# Shaping an antibody against a Strongylidae cystatin domain protein

Our target is a cystatin domain-containing protein from the Strongylidae, a family of parasitic nematodes. The site we are looking at brings together helical surfaces, neighbouring loops and the strand at the end of the chain.

Here is the target sequence, which may be one domain of the protein: MVFLHFLVVLFAAAQGASGSDSIEATVISNQAYDPSMNDNHLQVFKNLLNDYIKTKKMSFKKNQVQEKVINVGGKFSLFYTLTNFDCNGFIDFAREGKSNARFVKTIKVKCGGKPETTIN

And here is the antibody Fv we start from: VH: QVHLQQSGAELMKPGASVKISCKATGYNFLLFDIEWVKQRPGHGLEWLGEITPAFGTSHYNEKFKGKATFTTDTSSNTAYMQLSSLTSEDSAVYYCSRGESIYGISYWGQGTSVTVSS VL: DIVMTQATPSIPVTPGESVSISCRSNKSLLDSDGNSNLYWFLQRPGQSPRLLIFRASNRFSGVPDRFSGSGSGTAFTLRISRVEAADVGIYFCLQDLDDPLTFGAGTKLELK

Co-folded model of the target and the binder:
């Protein structure tokens, strides 16, 4: 049930995303980018992210979030595109998630045309 | 309470191998790394590397690659470090610690003394 | 590798005095978020190291406010005001910007 919509709940604090910016988020892990391991790493990350998301009590729409595995500096990384989400709410969610997960090295967030925020 | 409990002291002969355990309690074992650190008199503290339990992957200090091997048993929340081909240079106290996203290396085990005697 | 230098191996103190301990790196420890990835530890005699300061200037939970960290980039200071007997031990700095993680050689604080 909730496990099928693991990314939509990233906005636990999101309130009315009326005309809100599109969000691009790059999650850089401490794991090497490796085509032979990427699918396993993605599944592990999704499971842990879903557990985190469940604590946020959200209804969600599957088509508001897109996810792509990318290579950033040799690291297994995830690129997210989110539509109709609150930027500040997402950044707060990302900071909390990173602070409680050592395997997340860096999160970069770009909201609309604004300068990129880096969370280390 | 976060706690890391290490196995007891080891007296070893040159050429042998030893395996040290580090049992974690009080937190989600999958969300943090286990760091391994060596302490010898006159050499200070040396980082051996880390293991990421969620992924079962390790990153080694190049100086210790081939010397140390890290594993975990996620069902028992226990990390292990094996030292191979022991020499007198491996005589040290070895610590495990929790690798943090923000706090660096936060909580440490009590240390395991390894003595290699000829 | 990033080299961490603690130039002073030992500092004798009298309880109630203030002391400063220095640590330098051969490369900037500043990340892209503006944090200096410098950490301070105390190892009391017969004990494991204990985290005191993270990211140059932030006290870890349970650390008294008489411990303070300062500095940025390549030069860092740990200040201990009103030194107590329990503050005796070896103080290490650590960088966590790049692998391998590296420690300073330590500065021993001892009673006169």
């Amino acid at each position: 049930m909730v496990f099928l919509h693991f990314l939509v709940v990233l906005f636990a604090a999101a309130q009315g995303a009326s005309g809100s910016d599109s969000i691009e988020a790059t999650v850089i892990s401490n794991q090497a980018y490796d085509p032979s391991m990427n699918d396993n790493h993605l599944q592990v990350f999704k499971n842990l992210l879903n557990d985190y998301i469940k604590t946020k009590k959200m209804s969600f729409k599957k088509n508001q979030v897109q996810e792509k595995v990318i290579n950033v500096g040799g690291k297994f990384s995830l690129f997210y595109t989110l539509t109709n989400f609150d930027c500040n709410g997402f950044i707060d969610f990302a900071r909390e998630g990173k602070s409680n997960a050592r395997f997340v090295k860096t999160i970069k967030v770009k909201c609309g045309g604004k300068p990129e925020t880096t969370i280390n | 309470q976060v706690h890391l409990q290490q196995s007891g002291a080891e007296l070893m002969k040159p050429g042998a191998s030893v395996k040290i355990s580090c049992k974690a309690t009080g937190y989600n074992f999958l969300l943090f790394d286990i760091e391994w650190v060596k302490q010898r008199p006159g050499h200070g503290l040396e980082w051996l590397g880390e293991i990421t339990p969620a992924f079962g992957t390790s990153h080694y200090n190049e100086k210790f690659k081939g010397k140390a091997t890290f594993t975990t048993d996620t069902s028992s929340n226990t990390a292990y470090m094996q030292l191979s081909s022991l020499t007198s240079e491996d005589s040290a106290v070895y610590y495990c610690s929790r690798g943090e996203s923000i706090y660096g290396i936060s909580y440490w085990g009590q240390g395991t003394s390894v003595t290699v005697s000829s | 590798d990033i080299v961490m230098t603690q130039a002073t191996p030992s500092i004798p103190v009298t309880p109630g005095e203030s002391v400063s301990i220095s640590c330098r790196s051969n490369k900037s420890l500043l990340d892209s978020d503006g944090n200096s990835n410098l950490y301070w530890f105390l190892q009391r005699p017969g004990q494991s190291p204990r985290l005191l300061i993270f990211r140059a200037s932030n006290r870890f939970s349970g650390v008294p406010d008489r411990f303070s960290g300062s500095g940025s980039g390549t030069a860092f200071t740990l200040r201990i005001s009103r030194v107590e007997a329990a503050d005796v031990g070896i103080y290490f700095c650590l960088q966590d910007l790049d692998d391998p993680l590296t420690f300073g050689a330590g500065t021993k604080l001892e009673l006169k």

Numbering runs sequentially along each chain, without an antibody numbering scheme. All the structures and outcomes we discuss are predictions from a structural model, plausible but untested by experiment.

Let's get our bearings. At the start, target R102 forms salt bridges with heavy-chain D33, E35 and E50 and light-chain D96. Heavy-chain F55 lies against target Q31, H41, V44 and F103. The third heavy-chain binding loop, CDR-H3, meets target K98 and S99, while the first light-chain loop, CDR-L1, reaches target N120. Each round modifies the running best and is judged against it.

## Round 1: heavy-chain I102R

We begin in CDR-H3 with heavy-chain I102R, which is predicted to impair binding severely. The isoleucine rests against target S99. With arginine there, the antibody cannot be placed reliably on the target, so we have no new contacts to read. A long, charged side chain may be a poor substitute for a compact, nonpolar one here. The starting design remains the running best.

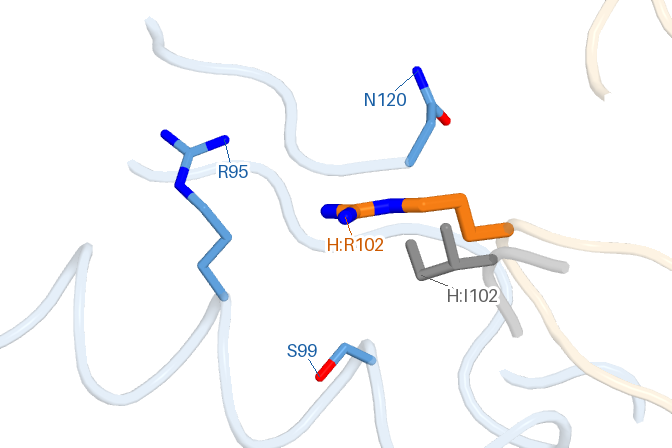
Heavy-chain I102R, with the old side chain in gray, the new one in orange, and target R95, S99 and N120 in blue. Dashes in these pictures mark polar contacts in a single prediction; only those that persist from model to model count as bonds in the text.

## Round 2: light-chain D31E

Light-chain D31E, in CDR-L1, is predicted to improve binding. Glutamate keeps the negative charge and adds a methylene group. Yet where the aspartate sits against target N120, the glutamate only grazes it, and light-chain S32 loses its hydrogen bond to that residue. The contacts do not explain the gain. We carry D31E forward in the new running best.

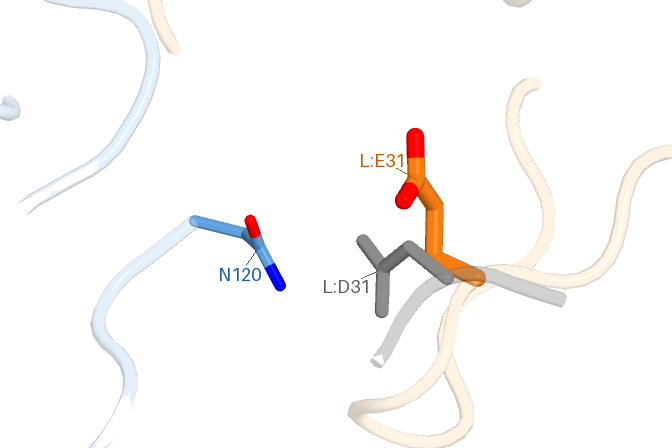
Light-chain D31E, shown with target N120.

## Round 3: heavy-chain S101N

With heavy-chain S101N, predicted binding is essentially unchanged. This CDR-H3 serine hydrogen-bonds to target K98, including its backbone, and leans on target S99. Asparagine instead bonds to the backbone of target K98, A101 and V104 and lies against target R102, while light-chain S32 regains its bond to target N120. One polar arrangement seems about as good as the other, and we keep the serine.

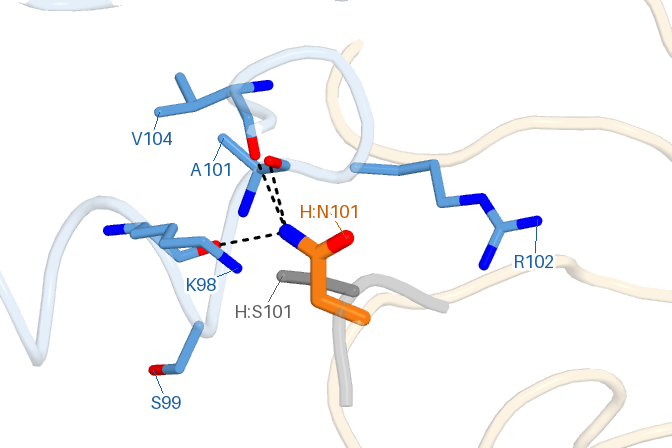
Heavy-chain S101N among target K98, S99, A101, R102 and V104.

## Round 4: heavy-chain E50R + A54G + S101G

Together, heavy-chain E50R + A54G + S101G are predicted to destabilize the complex greatly. At position 50, in CDR-H2, a salt bridge to target R102 gives way to a positive charge pressed against that same arginine. Nearby, A54G keeps faint contact with target V44 and L48 but no longer reaches target F103. S101G gives up the hydrogen bonds to target K98.

The neighbours adjust too. Heavy-chain L31 leaves target R102 and F103 for L48, and new hydrogen bonds join heavy-chain G104 to target R102 and light-chain D33 to target N120. Charge repulsion is a plausible cause of the setback, but we cannot separate it from the effect of the glycines. None of these substitutions is kept.

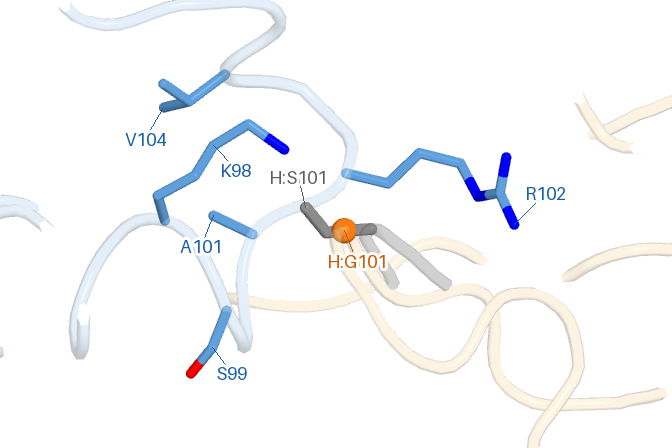
Heavy-chain S101G, shown with target K98, S99, A101, R102 and V104.

## Round 5: heavy-chain L30M

Moving to CDR-H1, heavy-chain L30M is predicted to impair binding. In the running best, this leucine makes a hydrophobic contact with L48 on a target helix. Methionine only brushes target L48 and F103. Both side chains are nonpolar, so the difference probably lies in shape, with branched leucine fitting more snugly than flexible methionine. Leucine stays.

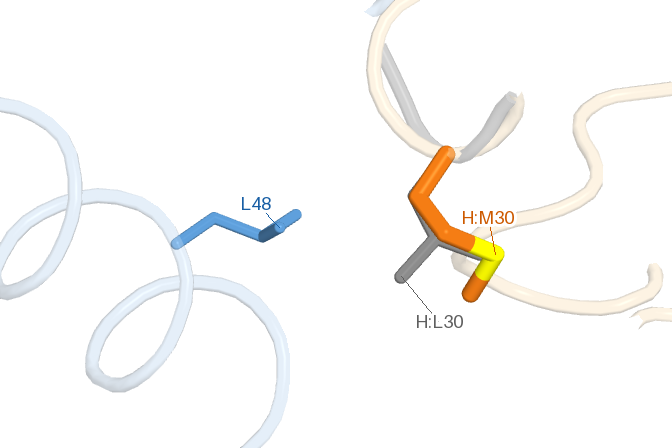
Heavy-chain L30M beside target L48.

## Round 6: heavy-chain I102Y

Heavy-chain I102Y is predicted to destabilize the complex by a wide margin. The isoleucine's contact with target S99 disappears, and tyrosine finds no lasting partner on the target. Compare this with the arginine we saw earlier. The two replacements differ in chemistry, but both are larger and more polar than isoleucine, which suggests that this spot suits a compact, nonpolar side chain. We keep the isoleucine.

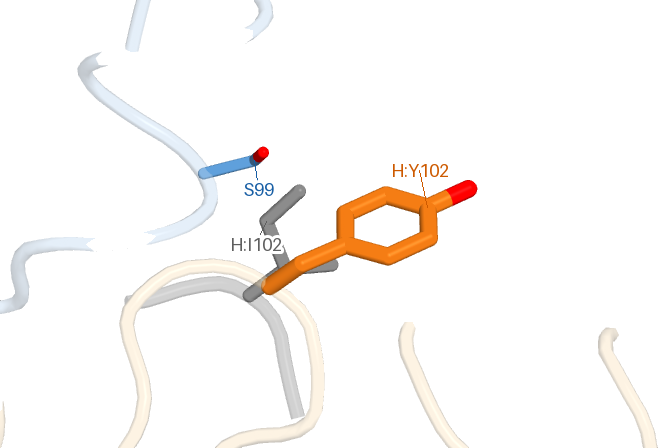
Heavy-chain I102Y, shown with target S99.

## Round 7: heavy-chain F32I

Heavy-chain F32I, in CDR-H1, leaves the predicted stability of the complex about where it is. The phenylalanine ring lies against target N100, which the smaller isoleucine hardly reaches. Heavy-chain L31 takes over from its neighbour L30 at target L48, giving up its backbone hydrogen bond with target R102 and its contact with target F103. Light-chain S32 again bonds to target N120. These shifts may roughly cancel, and the aromatic ring appears dispensable. The running best does not change.

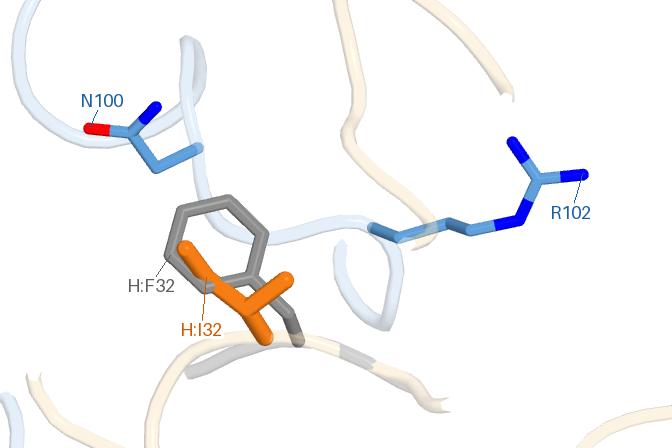
Heavy-chain F32I near target N100 and R102.

## Round 8: heavy-chain G99R

Next comes heavy-chain G99R, with no appreciable change in predicted binding. This CDR-H3 glycine only skims target R102, whereas arginine lies against it, bringing like charges together. Target R102 loses its salt bridge with heavy-chain E35 and its bond to the heavy-chain E100 backbone. Meanwhile, heavy-chain S101 trades a hydrogen bond to target K98 for one to the backbone of target A101.

You might expect a penalty from all that. Perhaps the added packing offsets it, though the contacts do not settle the matter. We stay with glycine.

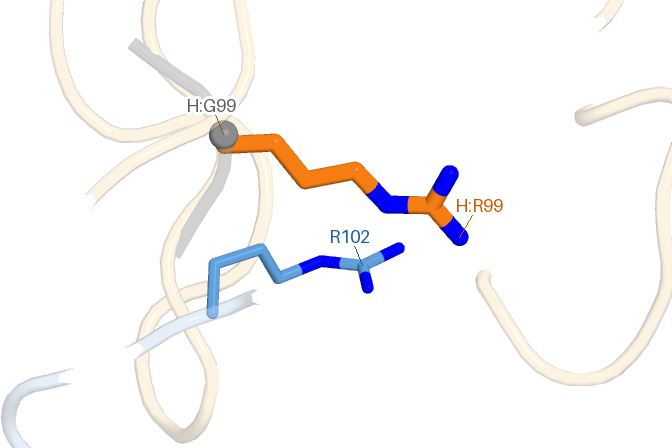
Heavy-chain G99R alongside target R102.

## Round 9: heavy-chain F55S

In CDR-H2, heavy-chain F55S is predicted to impair binding drastically. The phenylalanine spans target Q31, H41, V44 and F103, a patch where helix and loops meet. The serine variant has no dependable bound arrangement. The likely reason is that a small hydroxyl side chain cannot cover the largely nonpolar surface that the ring buries. Phenylalanine is retained.

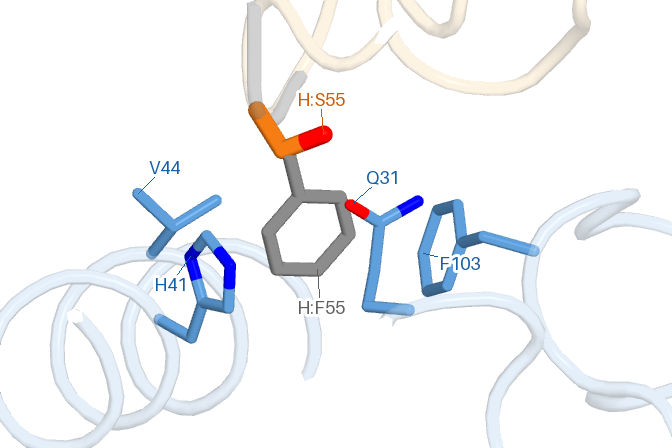
Heavy-chain F55S laid onto the earlier design's pose, with target Q31, H41, V44 and F103.

## Round 10: heavy-chain G99S

Heavy-chain G99S is predicted to destabilize the complex. Serine turns glycine's glancing contact with target R102 into a hydrogen bond, and light-chain D33 gains one to target N120. However, heavy-chain E35 and E50 both lose their salt bridges to target R102.

Recall that arginine at this position spares the E50 bridge and is tolerated. We can infer that serine's new bond does not repay the wider disruption of the acidic cluster. Glycine stays in the running best.

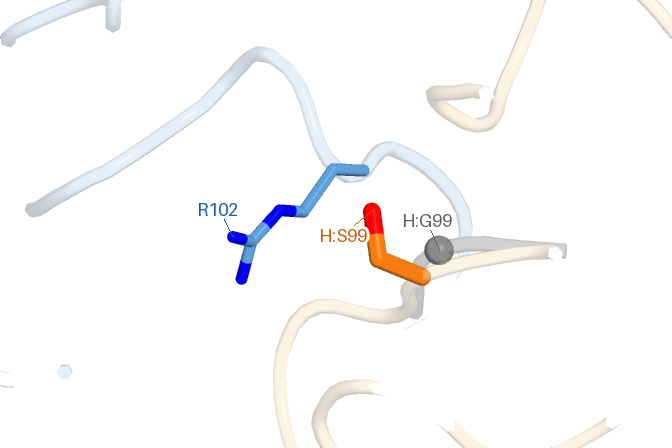
Heavy-chain G99S, shown with target R102.

## Round 11: heavy-chain L31Y + E100I + light-chain E31Q

Combining heavy-chain L31Y + E100I + light-chain E31Q is predicted to impair binding severely. Beforehand, heavy-chain L31 and E100 both hydrogen-bond to target R102 through their backbones, and the leucine also rests on target F103. Light-chain E31 lightly touches target N120.

Afterwards, the antibody's placement is too uncertain to interpret. The added bulk of tyrosine could matter, as could the loss of negative charge, but we cannot single out any substitution. All three are set aside.

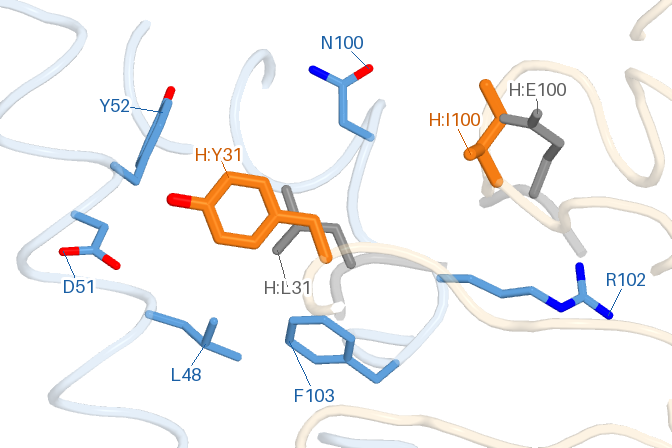
Heavy-chain L31Y + E100I, shown with target L48, D51, Y52, N100, R102 and F103.

## Round 12: heavy-chain E100D

Heavy-chain E100D is predicted to leave binding much as it is. Glutamate and aspartate make the same backbone hydrogen bond to target R102, and light-chain D33 picks up a bond to target N120. Because the contact at this CDR-H3 position uses the main chain, shortening the side chain while keeping its charge probably costs little. We continue with glutamate.

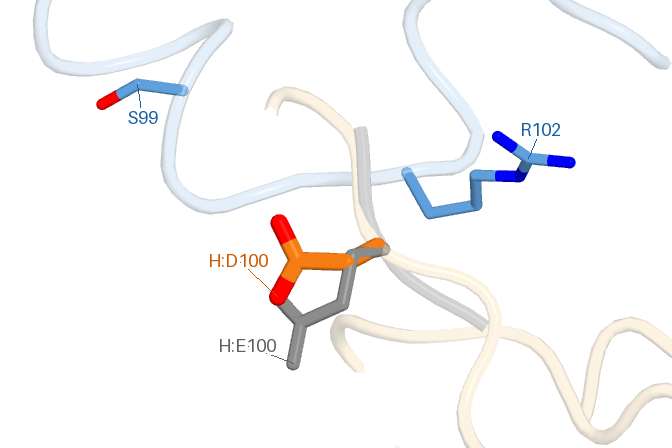
Heavy-chain E100D near target S99 and R102.

## Round 13: heavy-chain E35D + F55Y + S101L

The set heavy-chain E35D + F55Y + S101L is predicted to destabilize the complex profoundly. In the running best, these positions supply a salt bridge to target R102, the ring against the patch around target V44, and hydrogen bonds to target K98. The variant yields no trustworthy picture of the complex.

A shorter acid may fall short of its partner, tyrosine's hydroxyl may crowd the patch, and leucine's side chain cannot hydrogen-bond. Any of these could contribute, and this round cannot tell them apart. The running best stands.

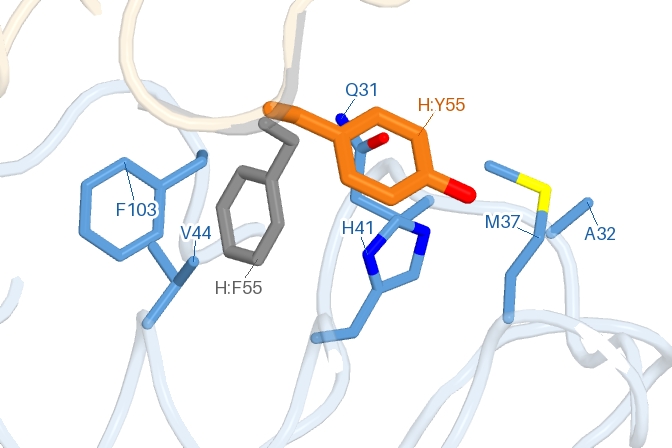
Heavy-chain F55Y laid onto the earlier design's pose, with target Q31, A32, M37, H41, V44 and F103.

## Round 14: heavy-chain F32M + light-chain F60H + L97Y

Taken together, heavy-chain F32M + light-chain F60H + L97Y are predicted to stabilize the complex. Methionine lies against target N100 just as phenylalanine does, preserving a contact that the shorter isoleucine nearly loses. Light-chain positions 60, in CDR-L2, and 97, in CDR-L3, have no persistent contact with the target before or after.

The contacts offer no clear explanation, and no one substitution can take the credit. All three join the running best.

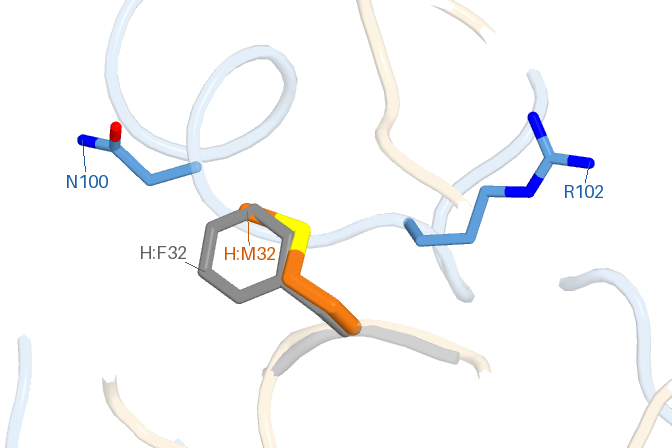
Heavy-chain F32M, shown with target N100 and R102.

## Round 15: heavy-chain Y27R

Heavy-chain Y27R, in CDR-H1, is predicted to improve binding. Neither tyrosine nor arginine holds a steady contact with the target, so we look to the neighbours. Heavy-chain L31 now also lies against target N100 and A101, while heavy-chain M32 lets go of target N100. Farther away, light-chain D33 gains a backbone hydrogen bond to target N120. The effect may be indirect, through the way CDR-H1 sits on the target. We carry Y27R forward.

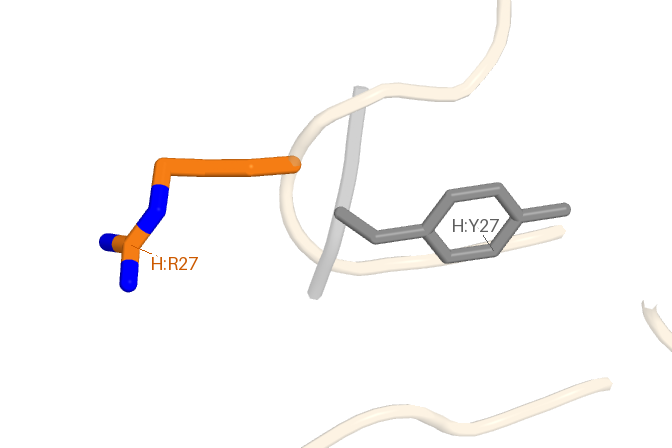
Heavy-chain Y27R, with no target residue close enough to be drawn.

## Heavy-chain Y27R + F32M with light-chain D31E + F60H + L97Y

Our best design overall carries these five substitutions, which together are predicted to improve binding greatly over the start. Its interface is modelled with confidence and retains the original salt bridges to target R102.

Here is its sequence: VH: QVHLQQSGAELMKPGASVKISCKATGRNFLLMDIEWVKQRPGHGLEWLGEITPAFGTSHYNEKFKGKATFTTDTSSNTAYMQLSSLTSEDSAVYYCSRGESIYGISYWGQGTSVTVSS VL: DIVMTQATPSIPVTPGESVSISCRSNKSLLESDGNSNLYWFLQRPGQSPRLLIFRASNRHSGVPDRFSGSGSGTAFTLRISRVEAADVGIYFCLQDYDDPLTFGAGTKLELK

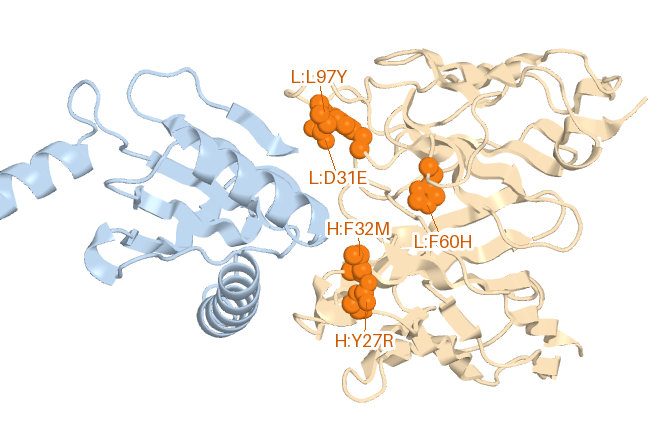
The whole final complex, with the target in pale blue, the antibody in pale orange, and side chains that differ from the start as orange spheres.

## What this target wants from a binder

So what do the predictions favor? First, they favor acidic side chains around target R102, at heavy-chain D33, E35 and E50 and light-chain D96. Second, they favor well-fitted nonpolar side chains: heavy-chain F55 on the patch around target V44 and F103, heavy-chain I102 against target S99, and heavy-chain L30 against target L48.

Hydrogen bonds complete the modelled interface. The backbones of heavy-chain L31 and E100 hold target R102, heavy-chain T52, T57 and H59 meet target N30 and Q31, and light-chain D33 engages target N120. Near target K98, heavy-chain position 101 accepts either serine or asparagine.

The predictions argue against a small polar residue at heavy-chain 55, a larger and more polar one at heavy-chain 102, and a new hydrogen bond bought at the expense of the salt bridges. Reversing the charge at heavy-chain 50 also looks risky, though we see it only in combination. The predicted gains come from the rim of the interface and beyond it, so the favored approach is to preserve the central contacts and vary the loop positions around them.